The target was a YlxR family protein from Schaalia canis, or possibly one domain of it. The site in question was a mostly helical surface, bordered by loops, that mixed charged and polar side chains with hydrophobic ones.

Target sequence: MKNPSTSLAEQGEGEGDAEGHPRVAPQRTCAGCGGKASRNTLIRVVANADLHLVVDSQRALPGRGAWVHPAPECVAGAQQRRALPRLLKLPGAAPVPSEEFWRELALAALSEAPTASTHE

The binder was a nanobody of 117 residues, which began as: QVQLAESGGGLVQPGGSLRLSCSASGGNFDFPLMGWYRQAPGKQRELVASILDVGVVITNYADSVKGRFTISRDNVEKRVYLEMNNLKPEDTAVYYCNAVEGFKTYWGQGTQVTVSS

A model of the two together, with the target as the first chain:
Amino acid sequence: MKNPSTSLAEQGEGEGDAEGHPRVAPQRTCAGCGGKASRNTLIRVVANADLHLVVDSQRALPGRGAWVHPAPECVAGAQQRRALPRLLKLPGAAPVPSEEFWRELALAALSEAPTASTHE
Amino acid sequence: QVQLAESGGGLVQPGGSLRLSCSASGGNFDFPLMGWYRQAPGKQRELVASILDVGVVITNYADSVKGRFTISRDNVEKRVYLEMNNLKPEDTAVYYCNAVEGFKTYWGQGTQVTVSS
């Protein structure tokens, strides 16, 4: 019928349903450890209009995303490597990520971590 | 080279208390993430508590120790602590300090905690 529009967009923007990939969601690289995982298992971080970082817990905010495993080690790695501003391609004049942002990210990582990891 | 050393373990009666200390030497004490793990005979090493300091301090605890154990750190003295209260026989294990920097993980040699009458 009408199929002209979507071939370009389906690669990156059409959304998450890559044809050659039978898995549920596209793979993303964790800013903390560098490992790849399904984006559904990662915490999304974006920059707002003022270039402050925010945790996008519902994966609904517009813009480029960066991704972090829900694990303290990956939050610490992302902070220590200063990976989030780089992956979000923020200009050098952008604000340093705030203490409130790091608190939100750390709390999100703790609340989303599988409880089975602490089960004996 | 970074070296971690645990101390404060020992034998204690059920219901008792111990305070573990972990000191770091041989480098800068600039670890955003430090923690305590434990391993009982025949079991896998498990997380007990972690402390993340990235301009704010966030702690995390295993469910089995919540309300009884408290992790803290002292960046001036270059130490991390585990205050253990209301100890139970199930807490018997070798306790290990760890520290994480840039995806490298450093471990201490461990300190034995035994909870027995």
């Amino acid at each position: 019928m009408k199929n002209p529009s979507t071939s370009l967009a389906e690669q990156g923007e059409g959304e998450g349903d890559a044809e050659g990939h039978p898995r549920v969601a596209p793979q993303r690289t964790c800013a903390g450890c560098g490992g790849k995982a399904s984006r559904n298992t990662l915490i999304r971080v974006v920059a707002n209009a003022d270039l402050h970082l925010v945790v996008d817990s519902q994966r609904a905010l517009p813009g480029r995303g960066a991704w972090v495993h829900p694990a303290p080690e990956c939050v610490a790695g992302a902070q220590q490597r200063r990976a989030l501003p780089r992956l979000l391609k923020l200009p050098g004049a952008a604000p340093v990520p705030s203490e409130e942002f790091w608190r939100e990210l750390a709390l999100a990582a703790l609340s989303e971590a599988p409880t089975a990891s602490t089960h004996e | 080279q970074v070296q971690l050393a645990e101390s404060g373990g020992g034998l204690v009666q059920p219901g008792g208390s111990l305070r573990l200390s972990c000191s770091a030497s041989g480098g800068n004490f600039d670890f955003p993430l430090m923690g305590w793990y434990r391993q009982a005979p025949g079991k896998q090493r498990e997380l007990v508590a972690s402390i993340l300091d990235v301009g704010v301090v966030i702690t995390n605890y295993a469910d089995s120790v919540k309300g009884r154990f408290t992790i803290s750190r002292d960046n001036v003295e270059k130490r991390v602590y585990l205050e253990m209260n209301n100890l139970k026989p199930e807490d018997t294990a070798v306790y290990y300090c760890n520290a994480v920097e840039g995806f490298k993980t450093y471990w201490g040699q461990g300190t034995q905690v035994t909870v027995s009458s």

All structures and binding outcomes described here were computed, and none was measured. A script chose the mutations, and each variant was compared with the best design so far, called the reference. The first reference was the starting nanobody, which could not be placed on the target with confidence.

The Leu52Phe and Gly102Asp variant was predicted to bind the target worse. It put a larger, aromatic side chain in the binder's CDR2 loop and replaced a flexible glycine in CDR3 with an acid. Neither design had a reliable position on the target, so contacts could not explain the loss, and the reference stayed.

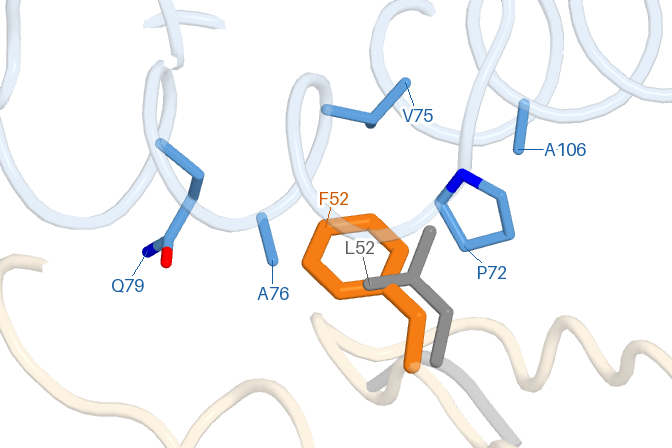
Leu52Phe, with the old side chain in gray, the new one in orange, and target residues Pro72, Val75, Ala76, Gln79 and Ala106 in blue. Only one of the repeated predictions is pictured each time, with dashes for its possible hydrogen bonds; the text follows the consensus of the predictions, so the two can differ.

With Leu52Ile and Ile58Glu, the modelled complex seemed more loosely bound. Both mutations sat in CDR2, where one moved a side-chain branch closer to the backbone and the other traded a hydrophobic group for a negative charge. The binder's placement remained uncertain, and the pair was dropped.

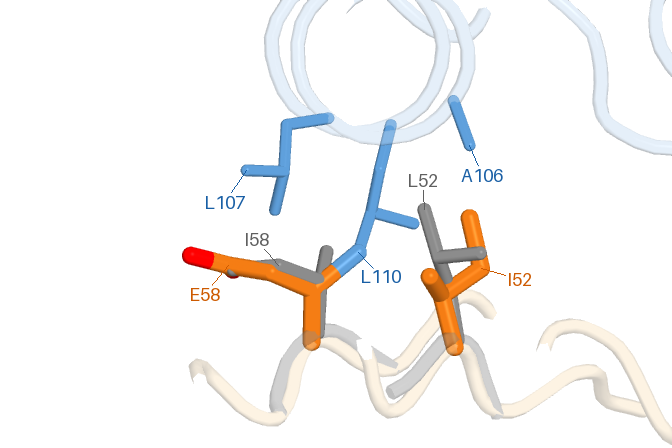
Leu52Ile and Ile58Glu with target residues Ala106, Leu107 and Leu110, the old binder overlaid on the new pose.

Leu52Tyr and Thr59Ser yielded a binder expected to grip the target less firmly than the reference. CDR2 gained an aromatic ring with a hydroxyl at one position and lost a methyl group at the other. Again there was no trustworthy interface to interpret, and neither mutation was kept.

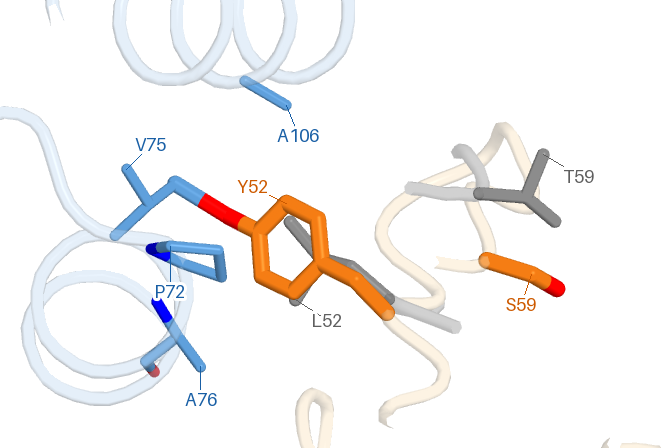
Leu52Tyr and Thr59Ser with target residues Pro72, Val75, Ala76 and Ala106.

The Thr59Gly and Val100Ile variant was computed to bind worse. It removed a side chain from CDR2 and added one carbon to a hydrophobic residue in CDR3. The nanobody still found no definite seat on the target, which left the cause unclear and the starting design in place.

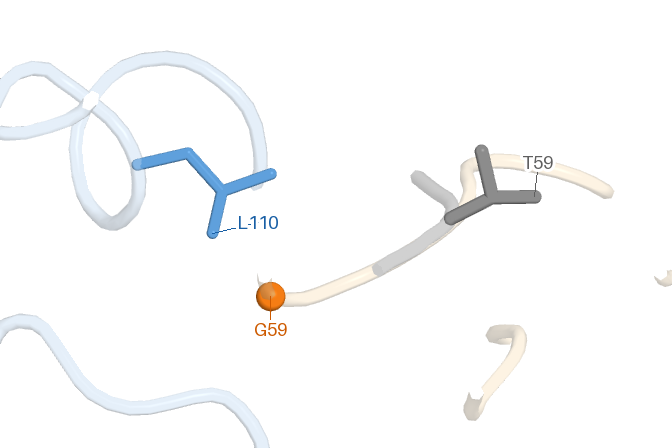
Thr59Gly with the target's Leu110, the old binder overlaid on the new pose.

With Val57Thr and Val100Phe, the predicted complex seemed far more tightly bound. Where the placement had been uncertain, there was now a readable interface. In CDR3, Phe100 rested against the target's Glu73, while Thr57 in CDR2 only grazed the target's Arg103.

Glutamate carries its charge at the end of a short hydrocarbon stem, and a broad ring may have covered that stem better than valine could. The mutations arrived together, however, so the gain could not be assigned to either alone. Both were carried forward in the new reference.

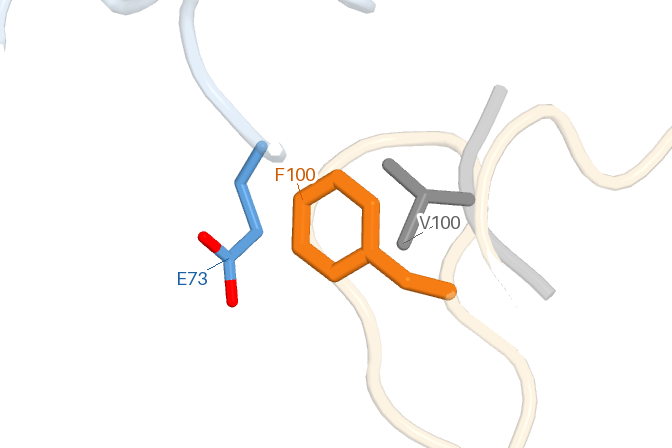
Val100Phe with the target's Glu73.

Thr57Lys and Phe100Val produced a binder predicted to hold the target far less firmly. Lys57 lost the light touch that threonine had made with the target's Arg103, and Val100 only brushed the target's Glu73, where the ring had packed. The shorter reach at position 100 was a plausible cause, as was a positive charge introduced near an arginine. The reference kept Thr57 and Phe100.

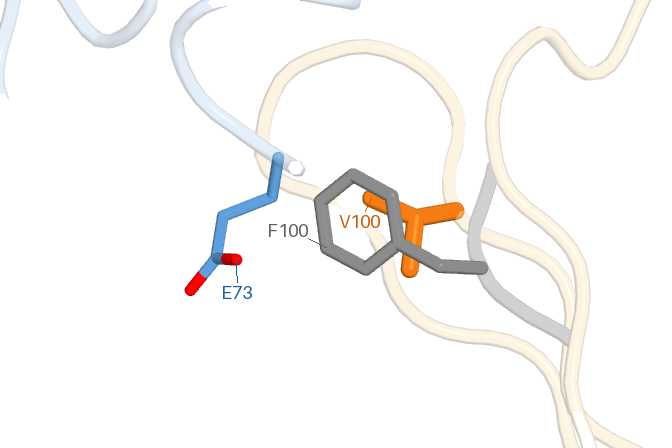
Phe100Val with the target's Glu73.

The Ile58Ala and Phe100Leu variant was expected to bind far worse. In the reference, Ile58 of CDR2 lay against the target's Arg103 and Ala106, and Phe100 met Glu73 on another helical stretch. With both side chains made smaller, the binder no longer had a dependable pose. Trimming hydrophobic surface from separate parts of the interface probably left too little to hold it, and the variant was discarded.

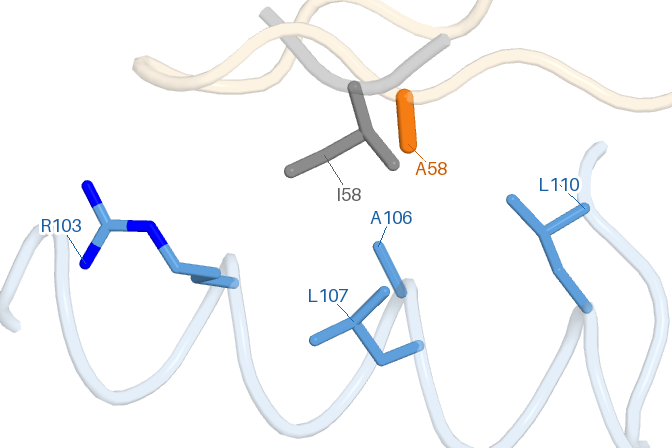
Ile58Ala with target residues Arg103, Ala106, Leu107 and Leu110.

With Leu52Arg and Thr59Asp, the computed complex seemed much more loosely bound. The binder's Leu52 had nestled against the target's Pro72 and Val75, and its Thr59 had just reached the target's Leu110. Those nonpolar partners would offer a charged group little in return for the water it shed, which may explain why the variant could not be placed reliably. The reference was unchanged.

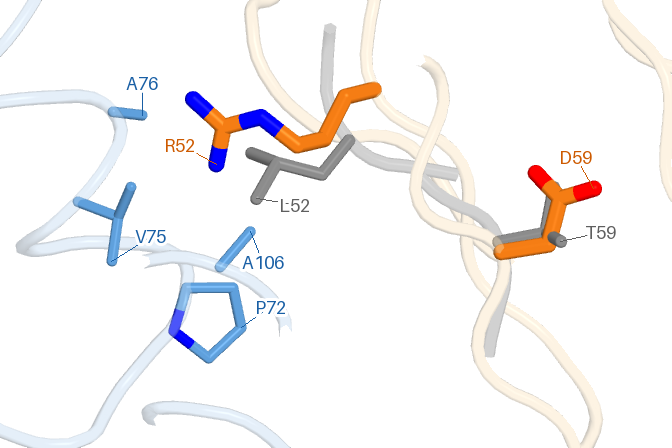
Leu52Arg and Thr59Asp overlaid on the earlier design's pose, with target residues Pro72, Val75, Ala76 and Ala106.

Gly55Pro and Phe100Ile gave a binder with a far weaker predicted grip. Gly55 in CDR2 had skimmed the target's Gln79 and Glu99, and Phe100 had leaned on its Glu73, but the variant had no settled position. Proline restricts a backbone that glycine leaves free, and isoleucine lacks a flat aromatic face. Either could have disturbed the fit, and neither was retained.

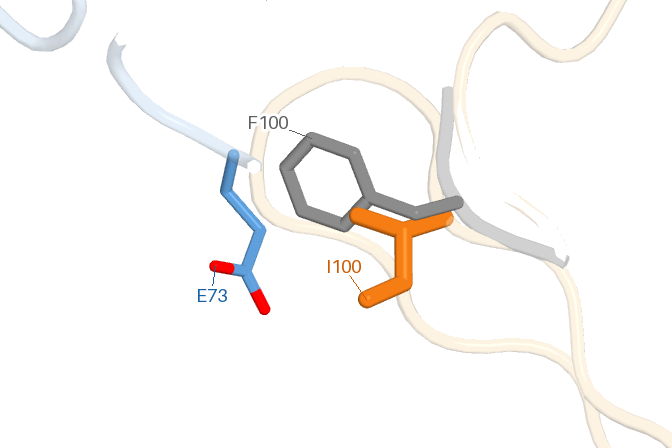
Phe100Ile overlaid on the earlier design's pose, with the target's Glu73.

The Phe100Tyr and Phe103Tyr variant was predicted to bind worse. Each mutation added a hydroxyl to a CDR3 ring. Tyr100 kept the contact with the target's Glu73 and also reached Ala76 and Gly77. The binder's Phe103 had lain against target loop residues Gly32 and Cys33, whereas Tyr103 packed against Cys33 and Arg81 and formed a hydrogen bond to that arginine.

These contacts did not readily explain the loss, though the cost of partly burying a hydroxyl may have contributed. New contacts were no guarantee of a better prediction, and both phenylalanines stayed.

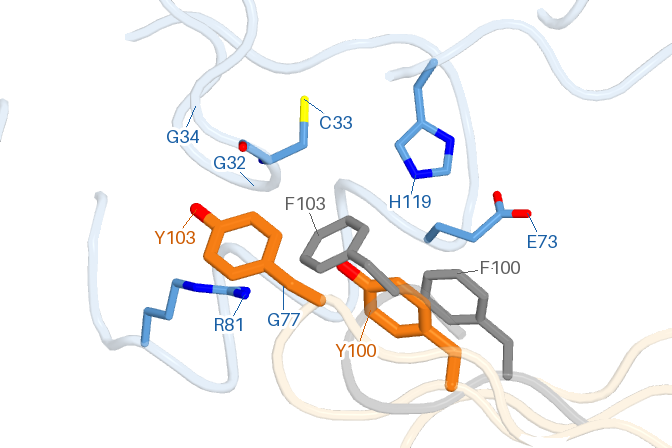
Phe100Tyr and Phe103Tyr with target residues including Gly32, Cys33, Glu73, Gly77 and Arg81.

With Val54Leu and Phe100Leu, the modelled complex seemed far looser. Val54 in CDR2 had sat among the target's Val75, Ala76, Gln79 and Trp102, while Phe100 covered Glu73. After the swaps, the binder's position became uncertain. Leucine branches farther from the backbone than valine and may have suited that cluster poorly, but losing the ring could also have been responsible. The pair was set aside.

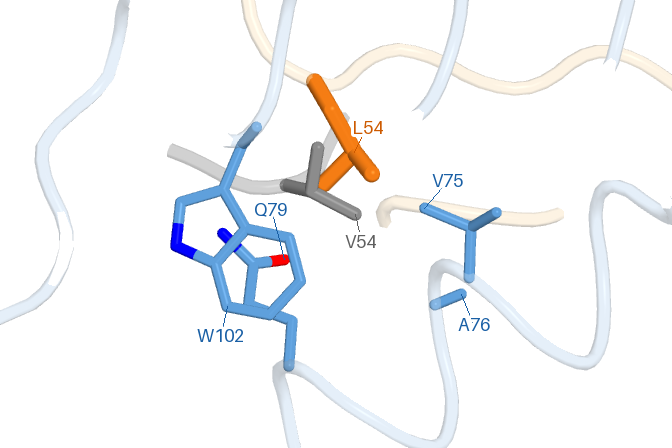
Val54Leu with target residues Val75, Ala76, Gln79 and Trp102.

Leu52Asn and Ile58Ala yielded a binder computed to grip much less firmly. A polar amide replaced the leucine that had met the target's Pro72 and Val75, and a lone methyl replaced the side chain that had met its Arg103 and Ala106. No convincing pose remained even though Phe100 was intact, suggesting that hydrophobic packing by CDR2 mattered in its own right. The reference stood.

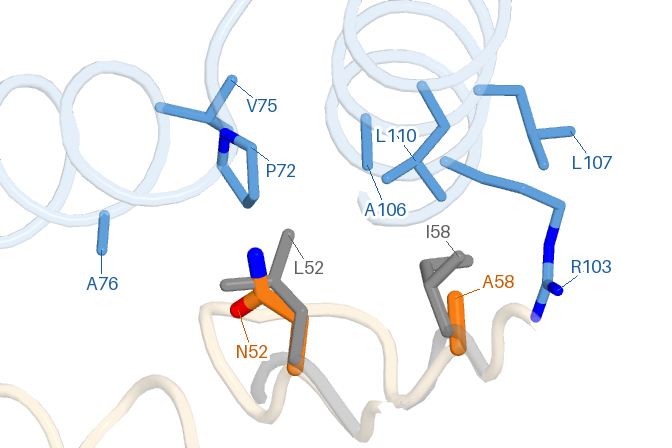
Leu52Asn and Ile58Ala overlaid on the earlier design's pose, with target residues including Pro72, Val75, Arg103 and Ala106.

The Asp53Glu and Gly102Asp variant was predicted to bind the target better. Neither original residue had made a lasting contact. In CDR2, the longer Glu53 just reached the target's Gln79, and in CDR3, Asp102 made a backbone hydrogen bond with the target's Gln80. Elsewhere, the binder's Phe103 gained packing against the target's Cys74, while Leu52 lost its contact with Val75.

CDR3 may have settled more closely against the site, though neither mutation was tested alone. Gly102Asp had earlier been part of a losing pair, so its value may have depended on the surrounding sequence, or been masked by Leu52Phe. This variant became the reference.

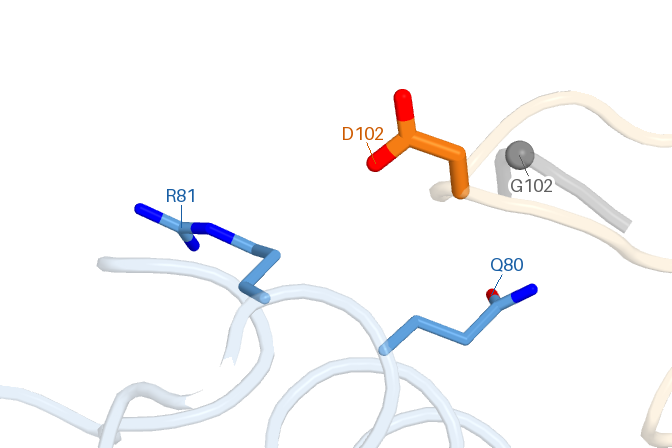
Gly102Asp with target residues Gln80 and Arg81.

With Leu33Ala and Phe100Val, the predicted complex seemed far more loosely bound. Leu33 in CDR1 had pressed against the target's Pro72 and Glu73, sharing the latter with Phe100. Shortening both side chains probably uncovered that end of the helix, and the binder could no longer be positioned with confidence. Neither mutation went forward.

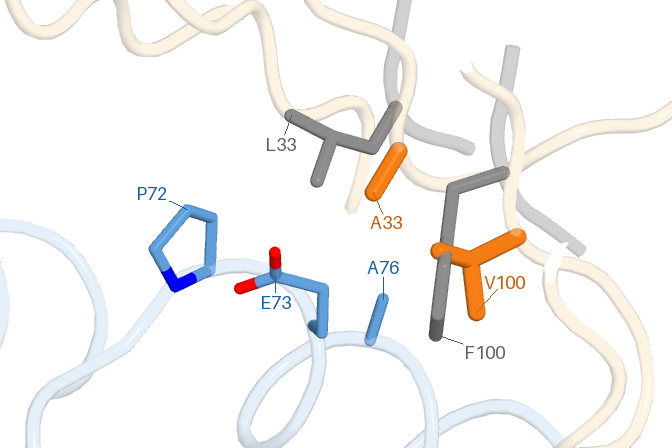
Leu33Ala and Phe100Val with target residues Pro72, Glu73 and Ala76.

Gly55Asn and Thr59Asn made a binder expected to hold on far less firmly. Both CDR2 residues had made only glancing contacts, Gly55 with the target's Gln79 and Glu99 and Thr59 with its Leu110, yet the variant had no reliable pose. Such light contacts did not account for so large a drop. Perhaps the loop needed glycine's small size or freedom, or threonine's shape. The reference was retained.

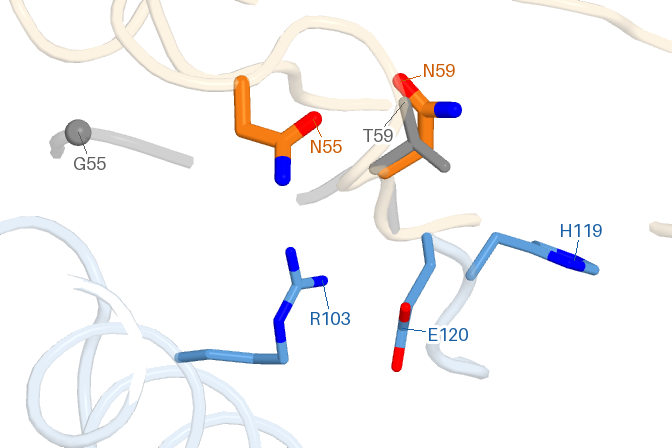
Gly55Asn and Thr59Asn overlaid on the earlier design's pose, with target residues Arg103, His119 and Glu120.

The Val54Ile and Thr105Asn variant was computed to bind better. In CDR2, Ile54 kept valine's packing against the target's Ala76, Gln79 and Trp102, along with a backbone hydrogen bond to Gln79. In CDR3, Asn105 lightly touched the target's His119, where threonine had had no consistent partner.

Isoleucine preserves valine's branch next to the backbone while adding a carbon, so it may have filled the same space more fully. The contacts changed too little to show which mutation helped, and both were kept.

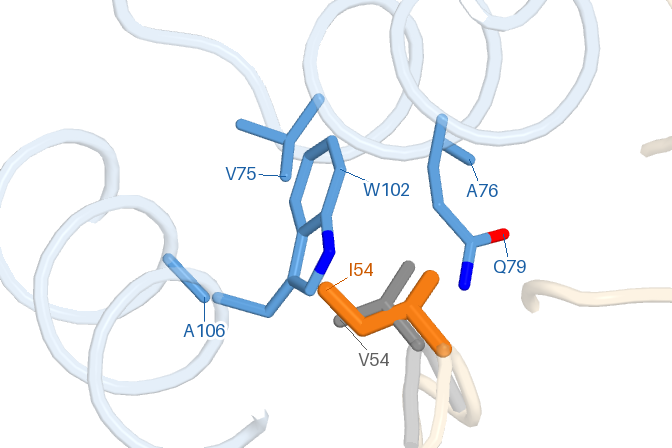
Val54Ile with target residues Val75, Ala76, Gln79, Trp102 and Ala106.

That variant was the best design overall. It carried Asp53Glu, Val54Ile, Val57Thr, Val100Phe, Gly102Asp and Thr105Asn, had a confidently modelled interface, and was predicted to bind far better than the starting nanobody.

Final sequence: QVQLAESGGGLVQPGGSLRLSCSASGGNFDFPLMGWYRQAPGKQRELVASILEIGVTITNYADSVKGRFTISRDNVEKRVYLEMNNLKPEDTAVYYCNAFEDFKNYWGQGTQVTVSS

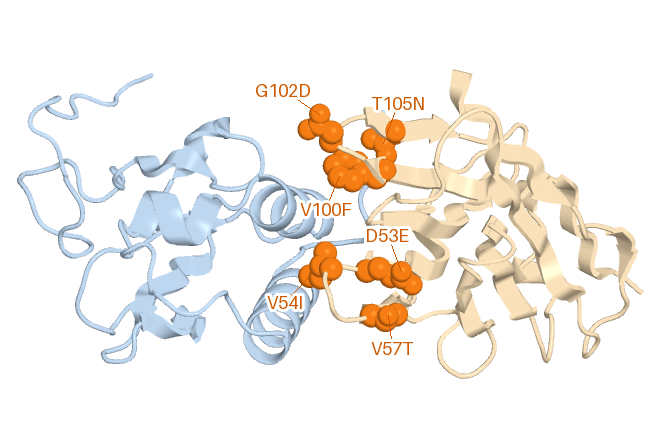
The whole final complex, with the target in pale blue, the binder in pale orange and the side chains that differ from the start as orange spheres.

Taken together, the predictions favored a binder that laid hydrophobic side chains along the target's helices, even against charged residues. In CDR3, that meant phenylalanine at position 100 against the target's Glu73, and another at 103 against its Gly32, Cys33, Glu73, Cys74, Gly77 and Arg81. An acid suited binder position 102, which in the final model formed a salt bridge with the target's Arg81. In CDR1, Pro32 met the target's Ala76 and Gln80, and Leu33 covered its Pro72 and Glu73.

In CDR2, the favored design used branched hydrophobic residues: Ile54 against the target's Ala76, Gln79 and Trp102, Val56 against its Glu99 and Arg103, and Ile58 against its Arg103, Ala106 and Leu107. The neighboring framework residue Asn60 extended this surface to the target's Leu110.

Because mutations always came in pairs, the warnings about single positions remained inferences. Every variant that replaced the binder's Phe100 fared worse, with a smaller loss when the replacement was aromatic, and so did every variant that altered Leu52, Gly55 or Thr59. The predictions favored leaving those residues alone, keeping Leu33 and Ile58 at full size, and avoiding new charges opposite the target's nonpolar patches.